# Fitting a Nanobody to a Helical, Arginine-Edged Site on a Heme-Binding Protein

The target is a heme-binding protein from Actinomycetes, and the binder is a nanobody, a single antibody domain that mainly uses three loops (CDR1, CDR2 and CDR3). All structures and binding effects here are computed, not measured, and any of them may be mistaken. Residues are numbered sequentially along each chain shown, not by an antibody scheme.

Target sequence: MSQLTLEHAQKLSAAACDKAREIGVAMTVAIVDAGGHLVSLTRMDGAPFVVTEIAIGKAYTAASFGMPTSDVAERFADRVQFTTAIQVATQGRFMLSKGGLPIVADGRTIGGIAASGGTGEQDVTVVQAALT

Starting binder sequence: QVQLQESGGGLVQPGGSLRLSCAASGSSFRLILVGWYRQDPGKGRELVALILPDGGAAYAGSVKGRFTISRDNAKNTVYLEMSSLKPEDTAVYYCNAIYNIGGGKLEDFWGQGTQVTVSS

Predicted complex (target, then binder):
Amino acid sequence: MSQLTLEHAQKLSAAACDKAREIGVAMTVAIVDAGGHLVSLTRMDGAPFVVTEIAIGKAYTAASFGMPTSDVAERFADRVQFTTAIQVATQGRFMLSKGGLPIVADGRTIGGIAASGGTGEQDVTVVQAALT
Amino acid sequence: QVQLQESGGGLVQPGGSLRLSCAASGSSFRLILVGWYRQDPGKGRELVALILPDGGAAYAGSVKGRFTISRDNAKNTVYLEMSSLKPEDTAVYYCNAIYNIGGGKLEDFWGQGTQVTVSS
Repeated sequence: MSQLTLEHAQKLSAAACDKAREIGVAMTVAIVDAGGHLVSLTRMDGAPFVVTEIAIGKAYTAASFGMPTSDVAERFADRVQFTTAIQVATQGRFMLSKGGLPIVADGRTIGGIAASGGTGEQDVTVVQAALT
Repeated sequence: QVQLQESGGGLVQPGGSLRLSCAASGSSFRLILVGWYRQDPGKGRELVALILPDGGAAYAGSVKGRFTISRDNAKNTVYLEMSSLKPEDTAVYYCNAIYNIGGGKLEDFWGQGTQVTVSS
């Protein structure tokens, strides 16, 4: 029943960008829906262009598994053939670096949010602030 | 609970073909990431092929071009079409499914295995 709306995604993205400014790091914030489709992409001025695809992939990964990307990485750390296969099967949308979190409503994953541009810890801090 | 049943194994000559099936059953389940693995005696399981709910697939290098993974979502069944079989493909083949059980939790399920033997 609950779905990720554009308005909801815009609020989350704004909150993430506000946190990124507070900690002094230019980031790209990506939000995908439950089907893994991009809903919102915000690149802050000065964010490196390469992190755009990384942010999208982290959001996709978190939505797909319903877990933080760091937890997916830990869960499958010893299964390199498996994670490599997922990378191929998703055509490069599978990203295990820190900073992707599921968006949850009513106990269900309704999408994913990610930030890229800082350290893994900074990326997590930014998206966690948006979801609090 | 999800249960996986493999079938389609058997004895075949080199160059032959087999189709393995992995049928999933149980109460409500959603979005299954399914893989085929194989295992020689005394060794670990090797990933052979993987398929996503939307049909995206990946293969081990040793089987690429010879094996095709596919799924029929209406039947909750995943297939492995094996052609140009070689003696080194002899193994027990296992189906593995990973799915989200809600609340951010993933569960791993394995079938019982089906023997494939490629011998002249």

The site poses a mixed chemical problem. Target helices offer greasy side chains, including F76, F82, A85, I86 and V88, and F65 and M67 lie close by. Arginines R75 and R79 add positive charge. A binder must cover the greasy surface while giving the charged and polar groups suitable partners.

In its modelled pose, the starting binder meets the greasy surface with L33, L50, L52, A58, I98 and L106. Y37 hydrogen-bonds to target R79, N100 to the backbone of target F65, and D108 forms salt bridges with R75 and R79. Each design below changes the parent, meaning the best design so far.

## L to V at position 33, I to L at position 98

This design trims a CDR1 side chain and reshapes a CDR3 one. The pair is predicted to be advantageous, and both substitutions carry forward. L33 touched target F65, F82 and I86; V33 keeps F82 and I86. I98 touched F76 and F82; L98 keeps F76. Nearby, binder I32 now reaches F65, and the backbone of L47 hydrogen-bonds to Q81. The gain may come from this rearrangement among neighbors, but the two substitutions cannot be separated.

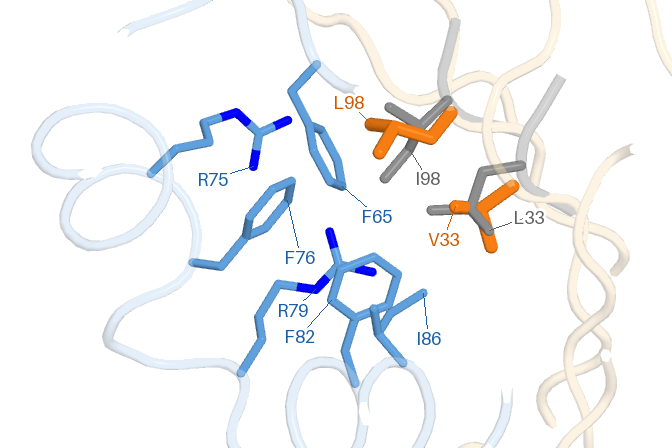
L to V at position 33 and I to L at position 98 near target F65, F76, F82 and I86, with the old side chains gray, the new ones orange and the target blue. Only one of the repeated predictions is pictured each time, with dashes for its possible hydrogen bonds; a bond that most other predictions lack is treated as absent in the text.

## V to F at position 33, L to E at position 50, L to V at position 52

One CDR1 and two CDR2 substitutions come together here, and the set is predicted to be strongly damaging. The parent stays. In it, V33 touches target F82 and I86, L50 touches F82, A85 and I86, and L52 covers A89 and T90. The model finds no reliable pose for the new design, so its contacts cannot be read. A likely contributor is E50, which would put a negative charge against a greasy patch.

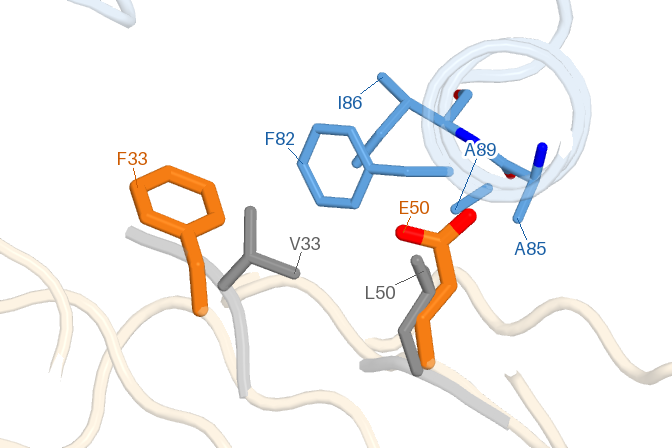
V to F at position 33 and L to E at position 50, laid onto the parent's pose near target F82, A85, I86 and A89.

## A to S at position 58, L to Y at position 98, L to D at position 106

With one substitution in CDR2 and two in CDR3, this design is also predicted to be strongly damaging, and the parent is kept. The parent's A58 sits against target A85 and V88, L98 against F76, and L106 against F65, M67 and F76. The new pose is too uncertain to interpret. D106 probably hurts, since a charged side chain is a poor match for those three greasy residues, but the shares of S58 and Y98 are unknown.

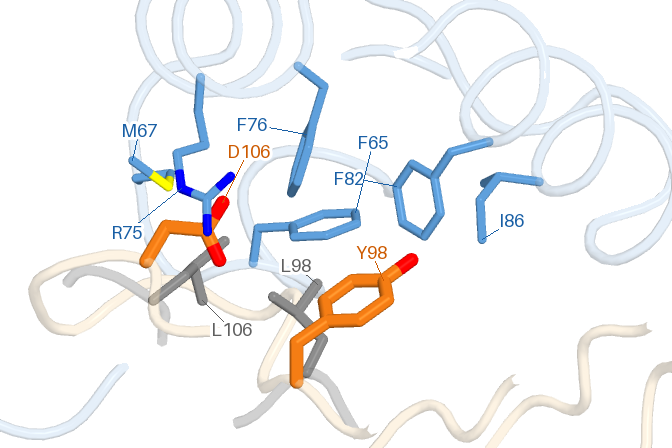
L to Y at position 98 and L to D at position 106, laid onto the parent's pose near target F65, M67, R75, F76, F82 and I86.

## V to R at position 33, D to L at position 108

This pair adds a positive charge in CDR1 and removes a negative one from CDR3. It is predicted to be strongly damaging, so neither substitution is kept. V33 had rested on target F82 and I86, while D108 paired with R75 and R79. No trustworthy pose emerges for the variant. Charge offers a plausible reason: L108 cannot form a salt bridge, and R33 brings more positive charge to a site that already has arginines.

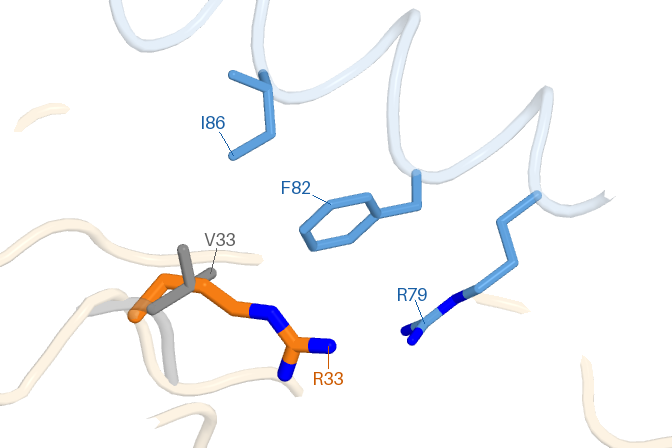
V to R at position 33, laid onto the parent's pose near target R79, F82 and I86.

## V to Y at position 33, G to A at position 56, G to N at position 104

Taken together, these substitutions in CDR1, CDR2 and CDR3 are predicted to be damaging, and the parent remains. Y33 gains a hydrogen bond to target R79 and keeps F82, but loses I86. A56 grazes A89 much as G56 did. N104 settles against M67, where G104 made only slight contact with G66 and M67. Elsewhere, R30 gains a hydrogen bond to the backbone of S64 and A58 reaches A89, while L52 loses T90. The new contacts evidently do not compensate in the prediction, and they do not show which substitution is at fault.

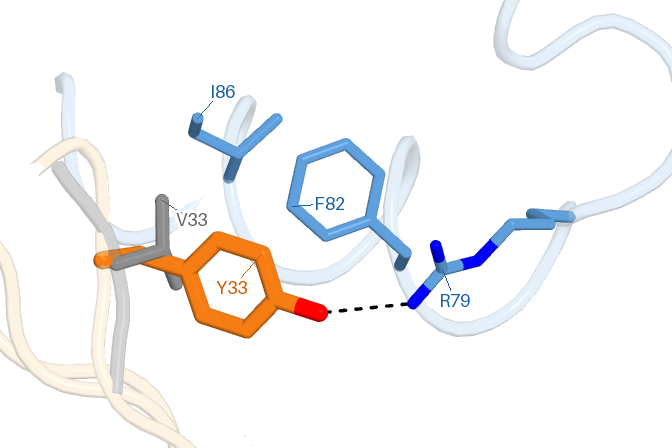
V to Y at position 33 near target R79, F82 and I86.

## V to L at position 33, V to T at position 34, G to Y at position 104

This design restores the original leucine at 33, makes its neighbor polar and gives CDR3 a large aromatic side chain. The combination is predicted to be advantageous, and all three substitutions carry forward. L33 touches target F82 and I86, just as V33 did, and position 34 has no steady target contact before or after. The clearest change is Y104, which covers M67, P68 and P102. R30 also gains hydrogen bonds to the backbone of target A34 and A63, though L47 loses its contacts with Q81 and L50 loses I86. The broad, greasy ring of Y104 may explain much of the benefit, but it was not tested alone here.

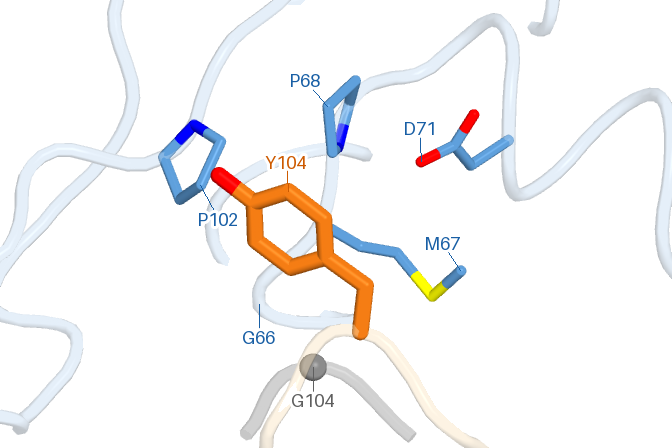
G to Y at position 104 near target G66, M67, P68, D71 and P102.

## L to P at position 98

A lone CDR3 substitution, this one is predicted to be strongly damaging, and the parent keeps its leucine. L98 makes only light contact with target F65, R75, F76 and F82, and the variant yields no dependable pose. Contacts this slight do not account for so large an effect. Proline is smaller and stiffens the backbone, so the loop itself may be disturbed.

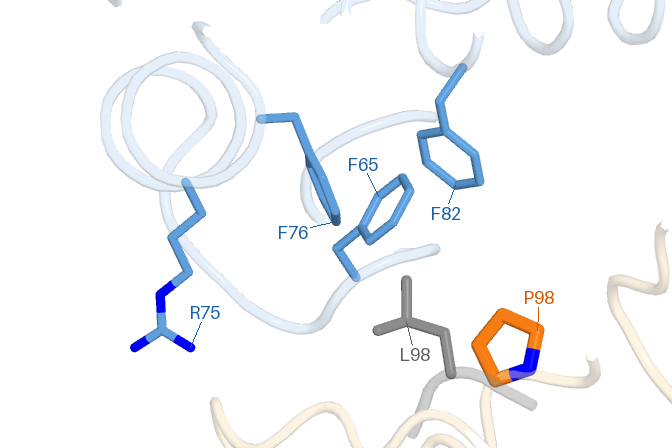
L to P at position 98 near target F65, R75, F76 and F82.

## I to L at position 32, L to T at position 52, Y to K at position 104

This trio spans all three CDRs and is predicted to be strongly damaging; none of it is retained. I32 had touched target F65, but L32 has no steady partner. T52 keeps A89 and loses T90. K104 gives up M67, P68 and P102 altogether, and R30 loses its bonds to the backbone of A34 and A63. L33, L47 and L50 pick up F65, Q81 and I86 in turn. Lysine's charge probably suits the greasy surface under Y104 poorly, though the other two substitutions may also contribute.

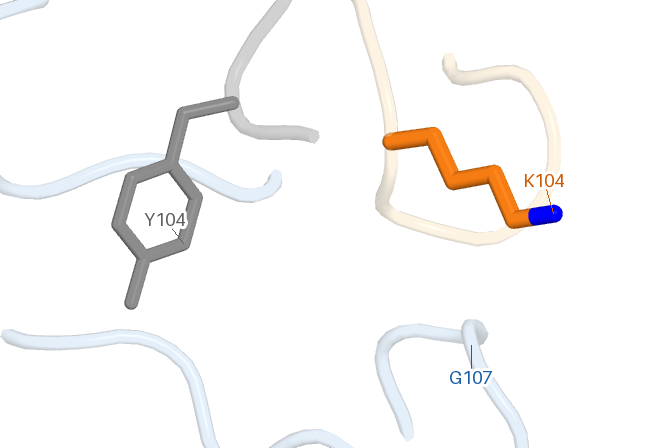
Y to K at position 104, with the parent binder laid onto the new pose, near target G107.

## I to V at position 32, N to F at position 100, D to N at position 108

Here one CDR1 and two CDR3 side chains change, and the result is predicted to be strongly damaging. The parent stands. Its I32 touches target F65, its N100 hydrogen-bonds to the backbone of F65 and G66, and its D108 forms a salt bridge with R75. The variant's pose is not reliable enough to compare. Two losses are likely on chemical grounds: F100 has no polar side-chain group for those hydrogen bonds, and neutral N108 cannot form a salt bridge.

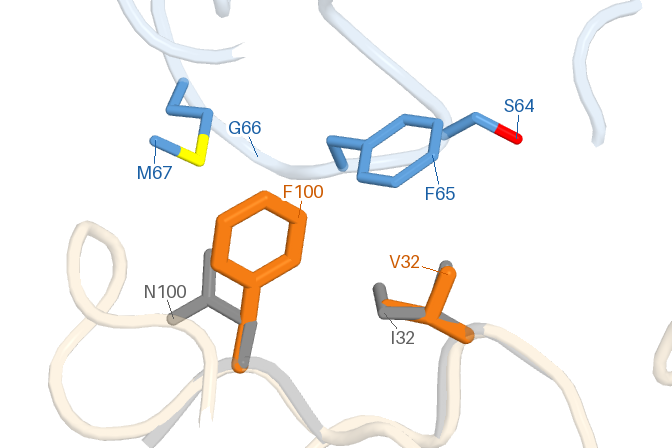
I to V at position 32 and N to F at position 100, laid onto the parent's pose near target S64, F65, G66 and M67.

## I to R at position 32

This single CDR1 substitution is predicted to be damaging, and I32 stays. R32 finds no steady target contact, whereas I32 covers F65. L33 takes up F65 instead, L50 regains I86, and the backbone of L106 hydrogen-bonds to R75, but R30 loses its bonds to the backbone of A34 and A63. The likely reason is polarity, as a charged side chain is a poor replacement for a greasy one beside F65.

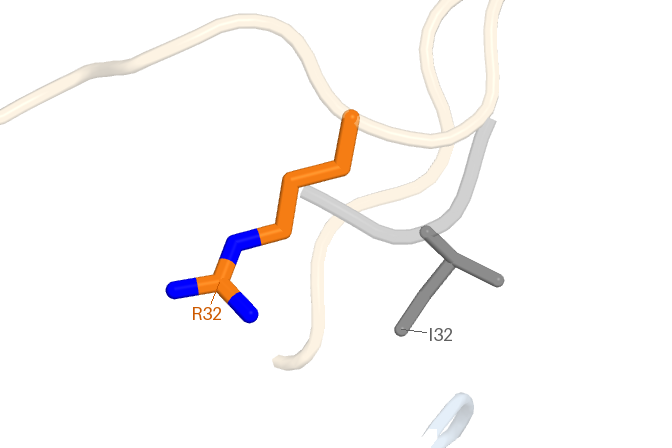
I to R at position 32, with the parent binder laid onto the new pose and no target residue close enough to be drawn.

## R to Y at position 30, L to H at position 52

Substituting these CDR1 and CDR2 residues together is predicted to be strongly damaging, so both revert. R30 hydrogen-bonds to the backbone of target A34, A63 and S64; Y30 keeps only A63. H52 gains hydrogen bonds to Y60 and S64 and still touches T90, but loses A89. Replacing greasy L52 with a polar ring may cost more than the new bonds return, although the change at position 30 could matter as much.

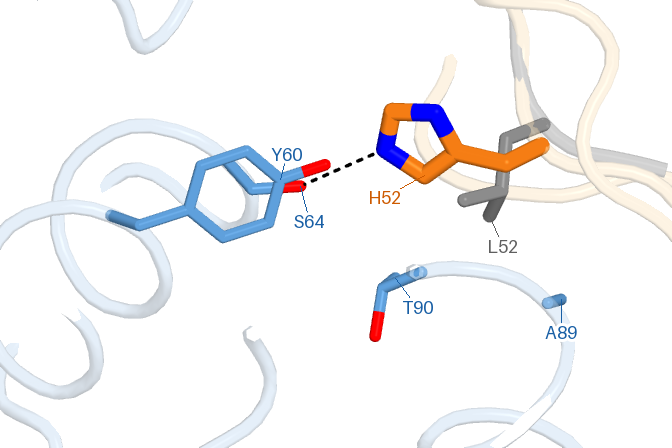
L to H at position 52 near target Y60, S64, A89 and T90.

## F to G at position 29

Removing this CDR1 side chain is predicted to be advantageous, and G29 joins the parent. Neither F29 nor G29 has a steady target contact, and the only listed difference is that L106 no longer touches F65. The contacts therefore do not explain the gain. It may arise within the binder, but that remains a guess.

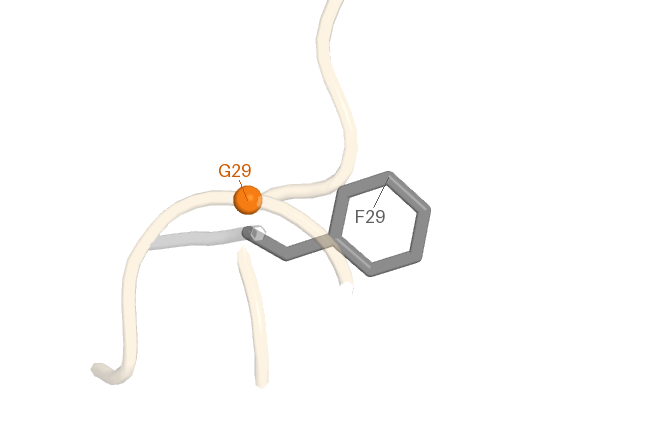
F to G at position 29, with no target residue close enough to be drawn.

## L to V at position 50, D to L at position 54, L to F at position 106

Two CDR2 substitutions and one in CDR3 make up this design, which is predicted to be strongly damaging. All three are dropped. In the parent, L50 touches target F82 and A85, D54 forms a salt bridge with R93, and L106 covers M67 and F76. The variant has no pose firm enough to read. Losing the charge at D54 is a probable cost, since leucine cannot pair with R93, but V50 and F106 may share the blame.

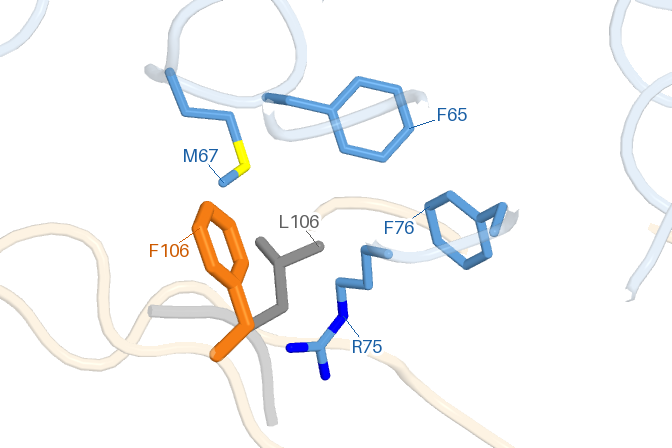
L to F at position 106 near target F65, M67, R75 and F76.

## Y to F at position 104

This CDR3 substitution removes only a hydroxyl group and is predicted to be tolerated, with about the same binding as before. The parent keeps Y104. Both side chains cover target M67, P68 and P102. The aromatic ring, rather than the hydroxyl, therefore seems to do the work here.

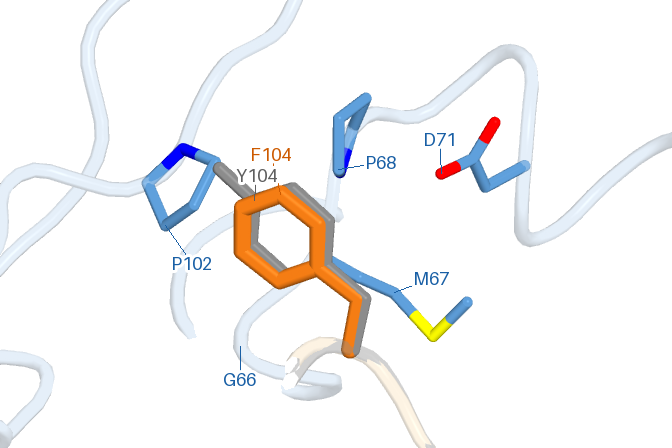
Y to F at position 104 near target G66, M67, P68, D71 and P102.

## I to S at position 32

On its own, this CDR1 substitution is predicted to be strongly damaging, and I32 is retained. S32 has no steady contact, so the touch on target F65 is lost from this position. L33 and L106 both move onto F65 and L98 onto F76, while R30 loses its bond to the backbone of A34. Serine is small and polar, which probably makes it a weak substitute for isoleucine, even with neighbors filling in.

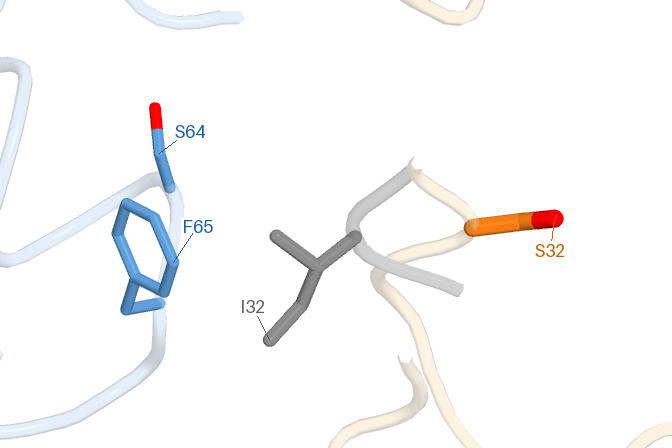
I to S at position 32 near target S64 and F65.

## L to A at position 50, Y to W at position 104

Shrinking a CDR2 side chain while enlarging a CDR3 one is predicted to be strongly damaging; the parent is unchanged. A50 loses both target F82 and A85. W104 keeps M67 and P68 but not P102, and N100 loses its bond to the backbone of G66. Alanine is probably too short to replace leucine at position 50, but the role of tryptophan is unresolved.

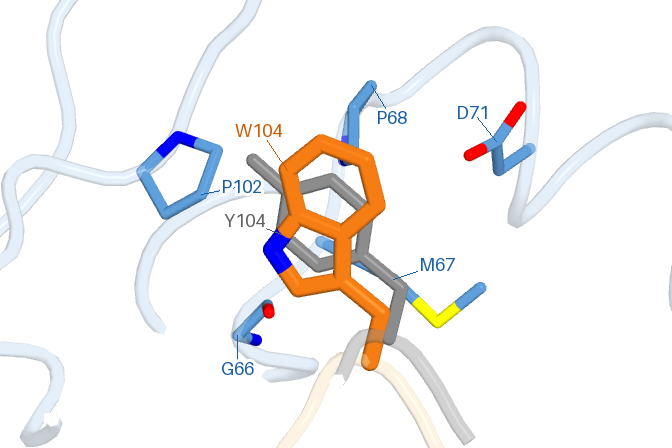
Y to W at position 104 near target G66, M67, P68, D71 and P102.

## L to Y at position 33, A to F at position 58

Both substitutions, one in CDR1 and one in CDR2, introduce aromatic bulk. Together they are predicted to be damaging, and neither is adopted. Y33 keeps target F82 but loses I86. F58 still touches A85 and V88 but not A89. L50 trades A85 for I86, and Y37 loses its hydrogen bond to R79. The added size may push neighbors out of place, though the two changes cannot be told apart.

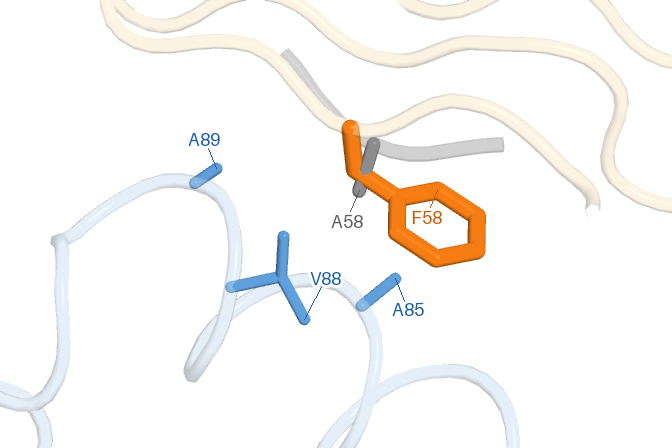
A to F at position 58 near target A85, V88 and A89.

## L to I at position 33, N to F at position 100, Y to I at position 104

This set changes one CDR1 and two CDR3 residues and is predicted to be strongly damaging, leaving the parent in place. I33 keeps target F82 and loses I86. F100 rests against F65 and G66 instead of hydrogen-bonding to their backbone. I104 loses M67, P68 and P102. R30 exchanges the backbone of A34 for that of S64, L106 gains F65 and D108 gains R79. Isoleucine lacks the broad ring of Y104, which may account for part of the loss.

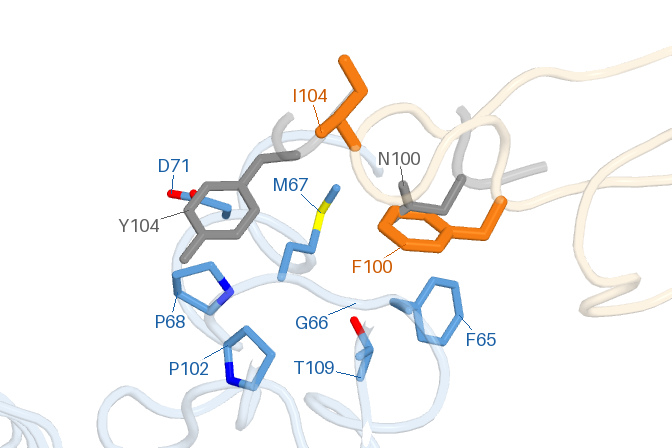
N to F at position 100 and Y to I at position 104 near target F65, G66, M67, P68, D71, P102 and T109.

## The final design

The best design overall is the parent that gained G29. Relative to the starting binder it carries G29, T34, L98 and Y104, with position 33 back to its original leucine. Its predicted binding is far better than the start's.

Final binder sequence: QVQLQESGGGLVQPGGSLRLSCAASGSSGRLILTGWYRQDPGKGRELVALILPDGGAAYAGSVKGRFTISRDNAKNTVYLEMSSLKPEDTAVYYCNALYNIGGYKLEDFWGQGTQVTVSS

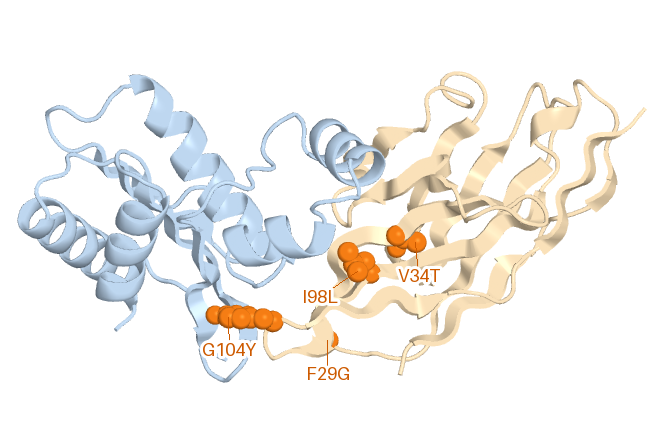
The whole final complex, with the target pale blue, the binder pale orange and the side chains that differ from the start shown as orange spheres.

## What this target wants from a binder

The predictions favor a greasy core bordered by well-placed polar and charged groups. The firmest lessons come from single substitutions. Position 32 favors isoleucine against target F65, with arginine damaging and serine more so. Position 104 favors an aromatic ring over M67, P68 and P102, with tyrosine and phenylalanine about equal. Position 98 favors leucine over proline, and position 29 favors glycine over phenylalanine for reasons the contacts do not show.

Other preferences rest on combined substitutions and are less certain. Leucine or valine serves at 33, leucine at 50, 52 and 106, and small alanine at 58. N100 and R30 appear useful for reaching target backbone, as do D108 and D54 for pairing with R75 and R93. Y37, which bonds to R79, was never varied.

The predictions advise against placing charge on the greasy patch, giving up the acids that face arginines, or assuming that a new hydrogen bond repays lost greasy contact.